Designing a minibinder against a branched-chain-amino-acid transaminase

A protein surface made of strands, loops and short stretches of helix poses a mixed chemical problem. Its exposed backbone groups need hydrogen-bond partners, its nonpolar patches need cover, and its charged side chains are already comfortable in water. A binder has to offer something better than solvent to all of them within one fold. Here the surface belonged to a branched-chain-amino-acid transaminase from Opitutae, and the binder was a 94-residue miniprotein.

Target sequence, possibly a single domain of the enzyme: MPDIILVLPGQSATLPPSSPAFAHGFGLFETMHYAGGQLYFWSDHWARLSRSAGVFGLAVPPEDAVLGALRDLVAEADLSEGVLKLSLLKLAPGDGSDSQLYVYTRPSLTTHGTGRLWLDRAAPIFERSPLAGHKTHNYMETMHRLQLARAQGYDDALRLDSVGHLAETTTANLFFVKTGHLCTPALETGILPGVTRAALLRSRELAIETGSYPPEVLLEAEAVFISNAPRGLQAIGHIEGLPGPGCVGYSRTHPLLEAAQSAYARLRAENAWSLR

Starting binder: DLRFIRELRFDDDRDDYRFRVYARSRGRRFTFVLRDDDGREFRVNVFNPDPGVTTDDYELSLERDGRHVYVVVRLRLDDGRLEEVADLRVDRRR

Structure prediction before any mutation:
Amino acid sequence: MPDIILVLPGQSATLPPSSPAFAHGFGLFETMHYAGGQLYFWSDHWARLSRSAGVFGLAVPPEDAVLGALRDLVAEADLSEGVLKLSLLKLAPGDGSDSQLYVYTRPSLTTHGTGRLWLDRAAPIFERSPLAGHKTHNYMETMHRLQLARAQGYDDALRLDSVGHLAETTTANLFFVKTGHLCTPALETGILPGVTRAALLRSRELAIETGSYPPEVLLEAEAVFISNAPRGLQAIGHIEGLPGPGCVGYSRTHPLLEAAQSAYARLRAENAWSLR
Amino acid sequence: DLRFIRELRFDDDRDDYRFRVYARSRGRRFTFVLRDDDGREFRVNVFNPDPGVTTDDYELSLERDGRHVYVVVRLRLDDGRLEEVADLRVDRRR
Repeated sequence: MPDIILVLPGQSATLPPSSPAFAHGFGLFETMHYAGGQLYFWSDHWARLSRSAGVFGLAVPPEDAVLGALRDLVAEADLSEGVLKLSLLKLAPGDGSDSQLYVYTRPSLTTHGTGRLWLDRAAPIFERSPLAGHKTHNYMETMHRLQLARAQGYDDALRLDSVGHLAETTTANLFFVKTGHLCTPALETGILPGVTRAALLRSRELAIETGSYPPEVLLEAEAVFISNAPRGLQAIGHIEGLPGPGCVGYSRTHPLLEAAQSAYARLRAENAWSLR
Repeated sequence: DLRFIRELRFDDDRDDYRFRVYARSRGRRFTFVLRDDDGREFRVNVFNPDPGVTTDDYELSLERDGRHVYVVVRLRLDDGRLEEVADLRVDRRR
């Protein structure tokens, strides 16, 4: 089914092929979870978009106008639960007055059980890229690596930074338990500063180490999980391609994973924005 | 220090799987290592939150689900029920 796509009042839905957004991928996006009239972590998503827009010189529309468009989108789609997306796109070279914001829905994907990852050693992320840490429409490489993982029967690709240390998957931030300590790769690895990751890091209930980790640490990890906004937390049951023969499985339960899930549920409830 | 646990075998019209299974514990982390006759090695890391539980309280099996074969790890609970705690795909290479 086609997605429903809206623009702000008084704007054209047209995106010319000559625009920087189309021609160069000059745009930013956000992916948010919506359920039962609540938009989760709106302030965090909006803040991240706004910061990146400042870096790339894109004009940001008024927050209330965007919230209004999101309400209209939910109403037109008759949506009770799903994924809401927005894209802030550069229409013409020059000042940020040329930017356009689109809001649209995507089908929710059902997640079953634990995730299966393929360690992608061939295409590291480059942590010194000017695009590192921003959610841009320069996304073809990322989607290609995901496609290759799925073609091999895995759910996602686990990526490394340019020095071969753990970074993130193509869709999510990575967490693991090392000798009783909950760990996640540091932002300096070039990863997206995920909204779910940031929520977990600011929780007083969790002690989370950030760092730079070689993939060999996963050979002995007690548990592995990933996070993103649409899914929250997902345990990883399987990683293929770690150093050495074969692959490594992980149990779906661990006290620190359970603590993270409980903390996330409270943070999610505290950061539910009424879109009604 | 790996301890031999058992042999797992799964044989159907398509495939014949045979694994020697070993286990070790380091504190609360139990590792099950599966080795087949072709030199492949698979590892399943299981966190055991109950100090009264040992590797002998876990049961492993090979199971087909669709086109894939999995090792499934289950913990035997006090009431005799088995709780699945992990699985790992172990398909033969094509």

Nothing was measured in the lab: all structures and binding effects are computed predictions.

In the starting model, the binder's fourth strand lay along target residues Cys247 to Ser251, its seventh strand reached the target's Arg252, and several binder arginines gathered around the target's Glu220. Each round altered the best design so far, called the parent sequence.

Round 1. The change E41L replaced a glutamate on the binder's fourth strand that only grazed the target's Pro245. It was expected to enhance affinity, and the variant became the parent sequence. Leu41 rested against Pro245, and the binder's Pro49 gained contact with the target's Pro255. A proline ring offers a carboxylate nothing to pair with, so a hydrocarbon side chain was probably the more suitable neighbor.

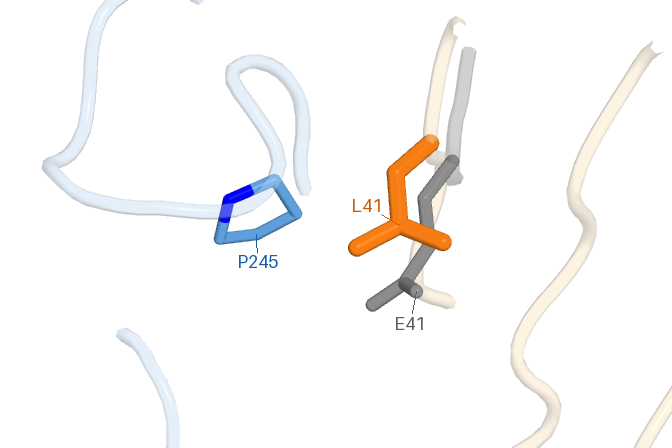
E41L beside the target's Pro245, with the old side chain in gray, the new one in orange and the target in blue. These views use one predicted model apiece and draw its polar contacts as dashes; the text follows the consensus of the predictions, so the two can differ.

Round 2. L88V shortened a seventh-strand leucine that lay against the target's His238, Cys247, Val248 and Gly249. The change was predicted to be harmless but no real gain, so the parent sequence stayed. Val88 kept the contacts with Cys247 through Gly249 and let go of His238, which the binder's Tyr70 and Asp87 picked up. That exchange may explain the even result.

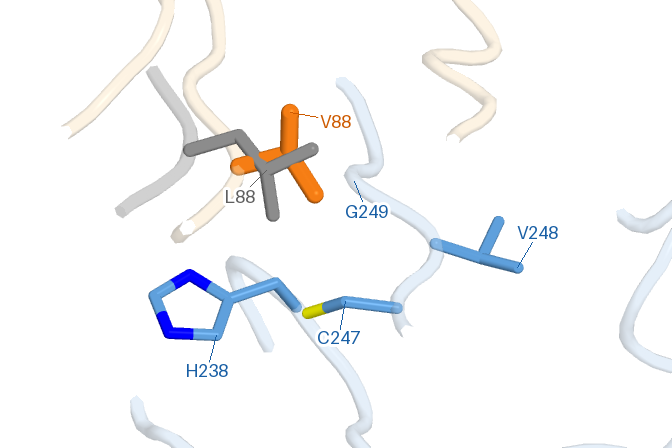
L88V with target residues His238, Cys247, Val248 and Gly249.

Round 3. L88Y put an aromatic ring in place of the same leucine, over the target's His238 and Cys247 through Gly249. The prediction was for greatly reduced affinity, and Leu88 was retained. Tyr88 touched the same target residues, but the binder's Arg43 slipped off Val248 and its Pro49 off Pro255. Since valine had been tolerated, the larger, stiffer ring may have kept the rest of the binder from settling.

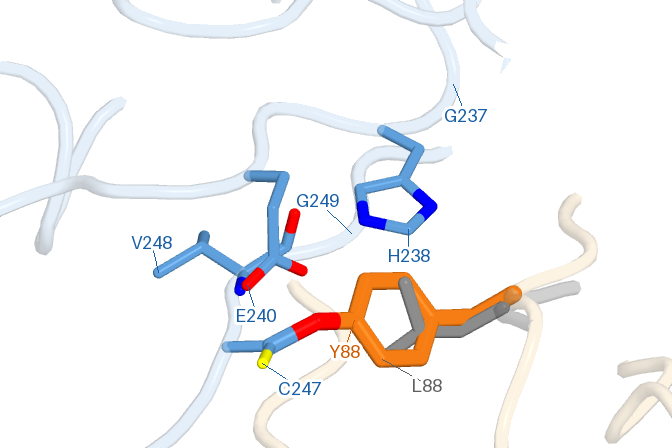
L88Y among target residues Gly237, His238, Glu240 and Cys247 through Gly249.

Round 4. R29I, Y70E and A86Y were made together. On the binder's third strand, Arg29 had formed a salt bridge and a hydrogen bond with the target's Glu220 and leaned on Glu222. Tyr70 had only brushed the target's Arg116, and Ala86 had skimmed Tyr250 through Arg252. The set was predicted to be very harmful and was dropped. The variant had no reliable bound structure to inspect. Lost charge pairing at position 29 or crowding at 86 could have contributed, but neither was tested alone.

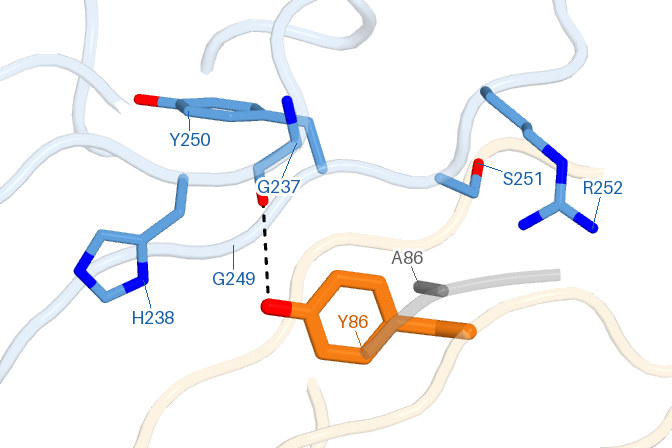
A86Y near target residues Gly237, His238 and Gly249 through Arg252.

Round 5. R43A cut back a fourth-strand arginine whose side chain hydrogen-bonded to the backbone of the target's Leu219, paired with Glu220 and lay on Val248. Its own backbone bonded to that of Cys247 and Gly249. This single change was expected to reduce affinity sharply and was not kept. The binder could no longer be placed with confidence. Alanine can still make backbone bonds, so the loss probably lay in the side chain's reach, hydrogen bonding or charge, which this round could not separate.

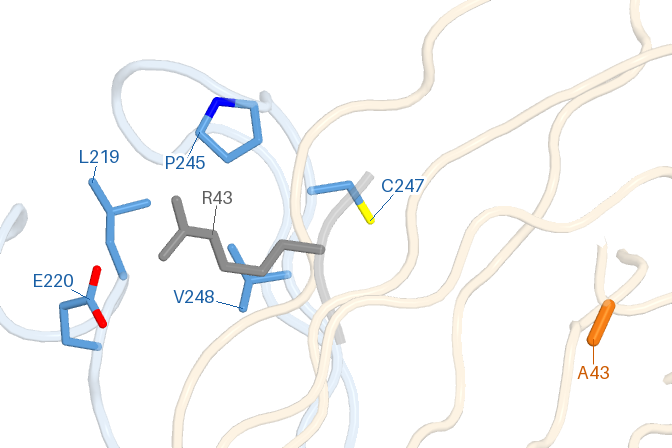
R43A, laid onto the earlier design's pose, with target residues Leu219, Glu220, Pro245, Cys247 and Val248.

Round 6. V44T, E84W and R93T came next. The binder's Val44 had covered the target's Gly249, Glu84 had formed a salt bridge with the target's Arg252, and Arg93, in a loop, had no lasting target contact. Predicted affinity fell steeply, leaving the parent sequence in place. Thr44 still touched Gly249 and Thr93 remained free. Trp84 lay against Arg252 and made a backbone hydrogen bond to it, but could not supply a negative charge. Losing the salt bridge was one plausible cost, and putting a hydroxyl against the target strand was another.

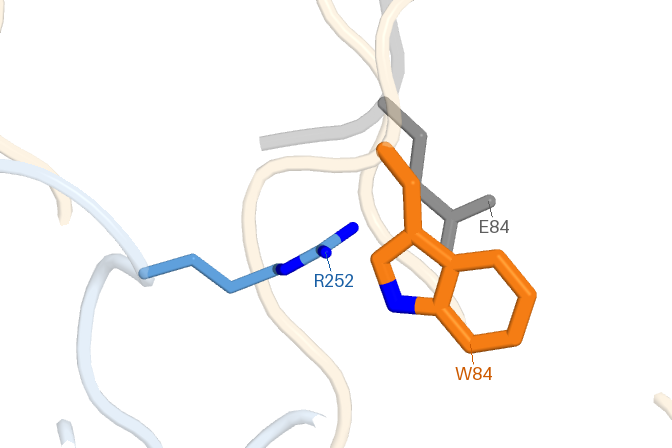
E84W next to the target's Arg252.

Round 7. This round combined R24E, N45I and V85Y. The binder's Arg24 had paired with the target's Glu220, and Val85 had shared a backbone hydrogen bond with Arg252. Asn45, on the fourth strand, had bonded to the backbone of the target's Leu219 and Ala221 through its side chain, and to Gly249 and Ser251 through its main chain. The combination was predicted to be severely harmful and was discarded. No dependable pose emerged. Glu24 would have faced a like charge and Ile45 lacked a hydrogen-bonding side chain, though the blame could not be apportioned.

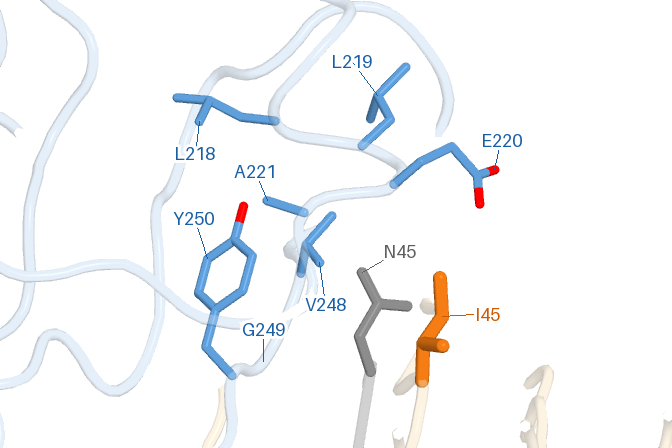
N45I with target residues Leu218 through Ala221 and Val248 through Tyr250.

Round 8. N45S alone swapped the amide that reached the target's Leu219 and Ala221 for a small hydroxyl. A large drop in affinity was expected, so Asn45 stayed. Ser45 preserved the main-chain bonds to Gly249 and Ser251 but lost those to Leu219 and Ala221. The binder's Arg43 also lost its hold on Leu219, Glu220 and Val248. Being polar was apparently not enough: asparagine seemed to have the length and geometry to reach the target backbone and help keep its neighbor in place.

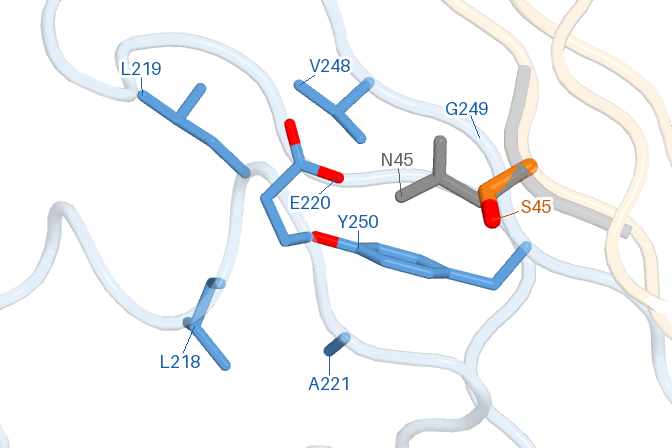
N45S with target residues Leu218 through Ala221 and Val248 through Tyr250.

Round 9. F4P and R43Q were combined with L88V. Phe4, on the binder's first strand, had no regular contact with the target. Arg43 had engaged the target's Leu219, Glu220 and Cys247 through Gly249, while Leu88 had covered His238 and that same strand segment. Together the changes were predicted to be helpful, and all three entered the parent sequence. Gln43 gave up the salt bridge but kept the hydrogen bond to Leu219, the backbone pairing and the contact with Val248, and it added Pro245. Val88 again left His238 to the binder's Tyr70, and Pro4 stayed clear of the target. The binder's Asn45 gained Tyr250 and its Arg89 bonded to Gly153, while Val46 left Ser251. No single change could claim the gain, but set beside R43A, it suggested that position 43 needed reach and a hydrogen-bond donor more than a charge.

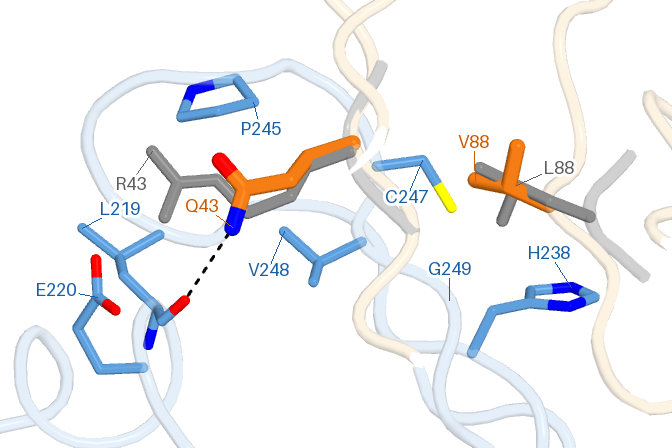
R43Q and L88V with target residues Leu219, Glu220, His238, Pro245 and Cys247 through Gly249.

Round 10. D11E, D65R and D78P altered aspartates in the binder's first strand, fifth strand and a loop, none of which had a persistent target contact. Expected affinity was about the same, and the changes were not adopted. Glu11 and Pro78 made no steady contact, while Arg65 came near the like-charged Arg252 of the target. The binder's Val85 gained a hydrogen bond to Arg252, but Val88 lost Val248 and Arg89 lost its bonds to Gln152 and Gly153. These shifts were apparently minor or offsetting.

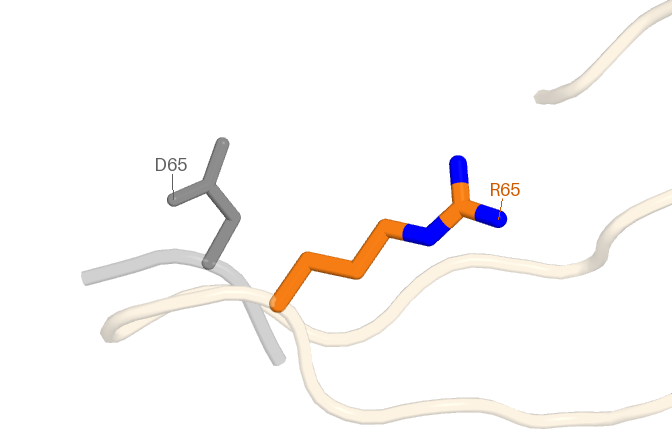
D65R, with no target residue close enough to be drawn.

Round 11. F42R, Q43S and N45D all fell on the binder's fourth strand. Phe42 had rested on the target's Cys247, Gln43 had reached Leu219, Pro245 and Val248, and Asn45 had bonded to Leu219 and Ala221 while touching Tyr250. The trio was predicted to do great harm and was set aside. The model gave no trustworthy binding arrangement. Arginine brought charge to a nonpolar contact, serine was probably too short, and aspartate lacked the amide NH2 that can donate to backbone carbonyls. Any of these might have been responsible.

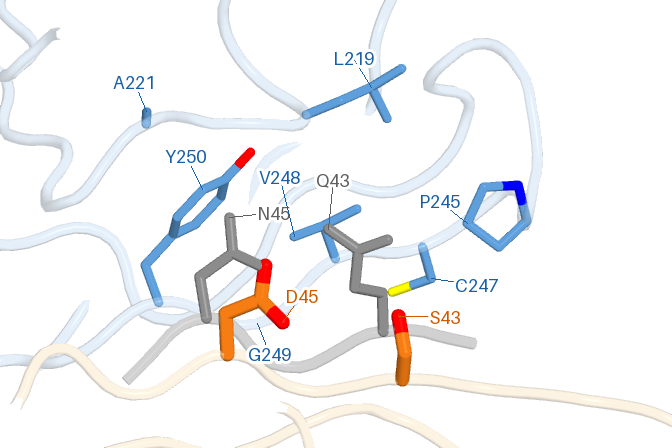
N45D and Q43S with target residues Leu219, Ala221, Pro245 and Cys247 through Tyr250.

Round 12. R26Y, R29Y and L41I were tried as a group. By now the binder's Arg26 only grazed the target's Glu220, Arg29 leaned on Glu222, and Leu41 touched Pro245 and made a backbone bond with Gly246. These changes were expected to reduce affinity, so the parent sequence stood. Tyr29 and Ile41 kept their predecessors' contacts, and Tyr26 had no steady partner. Elsewhere, the binder's Arg24 lost its salt bridge to Glu220 and Phe47 lost Glu222. Removing positive charge beside these target glutamates may have loosened that edge, although a cost from Ile41 could not be excluded.

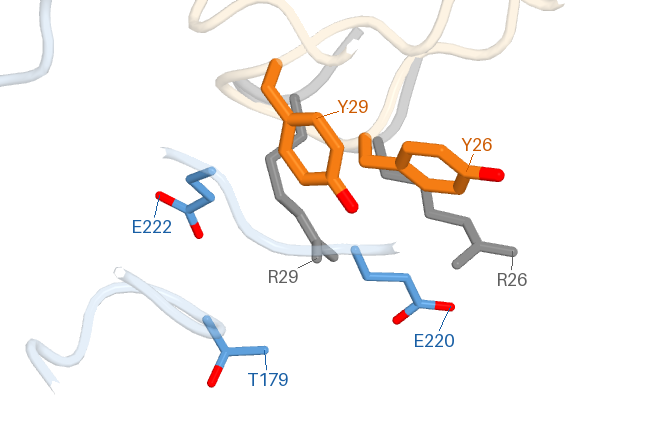
R29Y and R26Y near target residues Thr179, Glu220 and Glu222.

Round 13. V71A trimmed a valine on the binder's sixth strand that had no sustained contact with the target. It was predicted to be harmless, without improving on the parent sequence, and was left out. Ala71 also stayed off the target. The binder's Arg93 picked up Tyr154 and Glu240 while Arg89 lost its bond to Gly153, peripheral shifts that seemed to matter little.

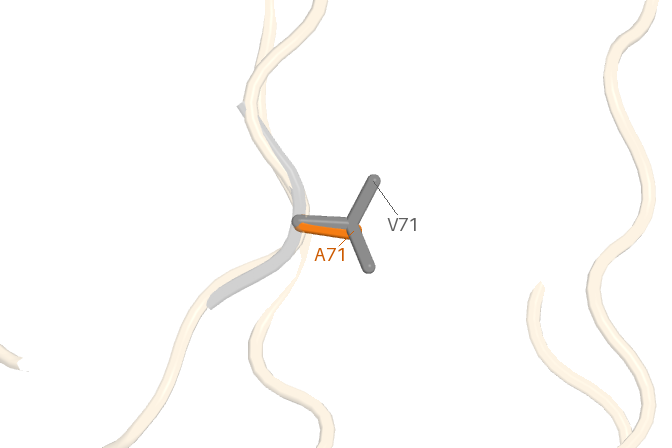
V71A, with no target residue near enough to show.

Round 14. D16R reversed the charge of a second-strand binder residue with no stable target partner. Predicted affinity hardly moved, and Asp16 was kept. Arg16 found no partner either, which probably explained the indifference. The binder's Arg89 lost Gly153 and His238, again at no evident cost.

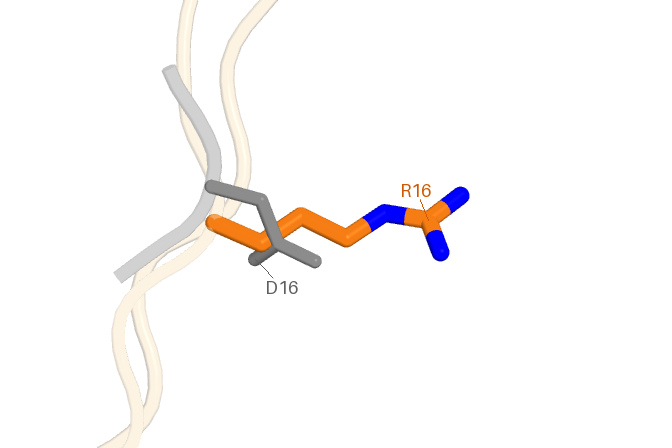
D16R, with no target residue within drawing range.

Round 15. F42V and F47A shrank two fourth-strand aromatics, and A86Q lengthened a seventh-strand residue. Phe42 had covered the target's Cys247. Phe47 had lain against Glu222, His254 and Pro255, with a backbone bond to Ser251, and Ala86 had lightly touched Tyr250 through Arg252. The set was expected to reduce affinity greatly and was rejected. Val42 scarcely reached Cys247, Ala47 held only Glu222, and the binder's Val44 and Asn45 lost contacts along Gly249 through Ser251. Gln86 bonded to Gly249 and touched Tyr250 and Ser251, and the binder's Arg40 paired with Glu240. Those gains probably could not replace the lost aromatic packing, though Gln86 may itself have displaced the neighboring strand.

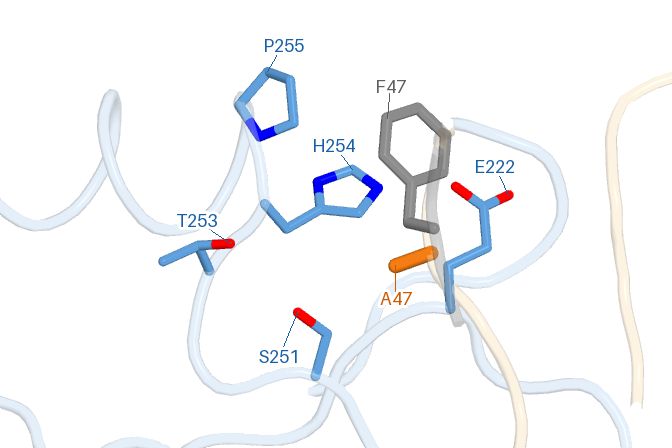
F47A with target residues Glu222, Ser251, Thr253, His254 and Pro255.

The best design overall was the parent sequence from round 9, carrying F4P, E41L, R43Q and L88V. Its interface was modelled with confidence, and it was predicted to bind far better than the starting design.

Final binder: DLRPIRELRFDDDRDDYRFRVYARSRGRRFTFVLRDDDGRLFQVNVFNPDPGVTTDDYELSLERDGRHVYVVVRLRLDDGRLEEVADVRVDRRR

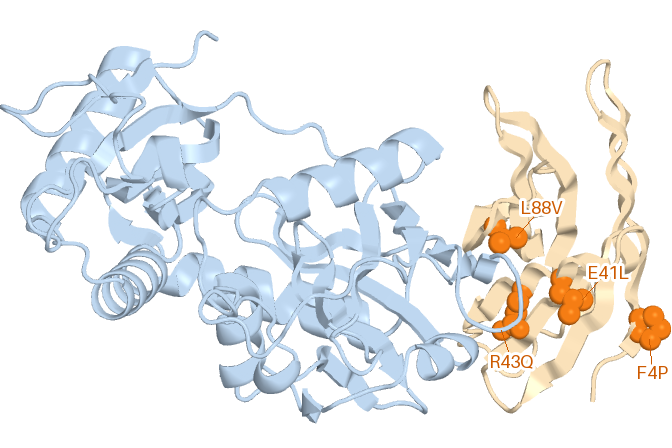
The final complex, with the target in pale blue, the binder in pale orange and side chains that differ from the start as orange spheres.

For this target, the predictions favored a binder strand, positions 41 to 47, paired backbone to backbone with the target's Gly246 through Ser251. Along it they favored a nonpolar leucine at 41 against Pro245, a long hydrogen-bond donor such as glutamine at 43 for Leu219, and asparagine at 45 for the backbone of Leu219 and Ala221. On the seventh strand, position 88 suited valine or leucine over Cys247 through Gly249.

With less certainty, because these were changed only in groups, the predictions also favored phenylalanines at binder positions 42 and 47, arginines at 24 and 29 near the target's Glu220 and Glu222, and an acid at 84 facing Arg252. Changes away from the interface, tried on their own, offered little. The clearest things to avoid were short side chains at 43 or 45 and a bulky ring such as tyrosine at 88.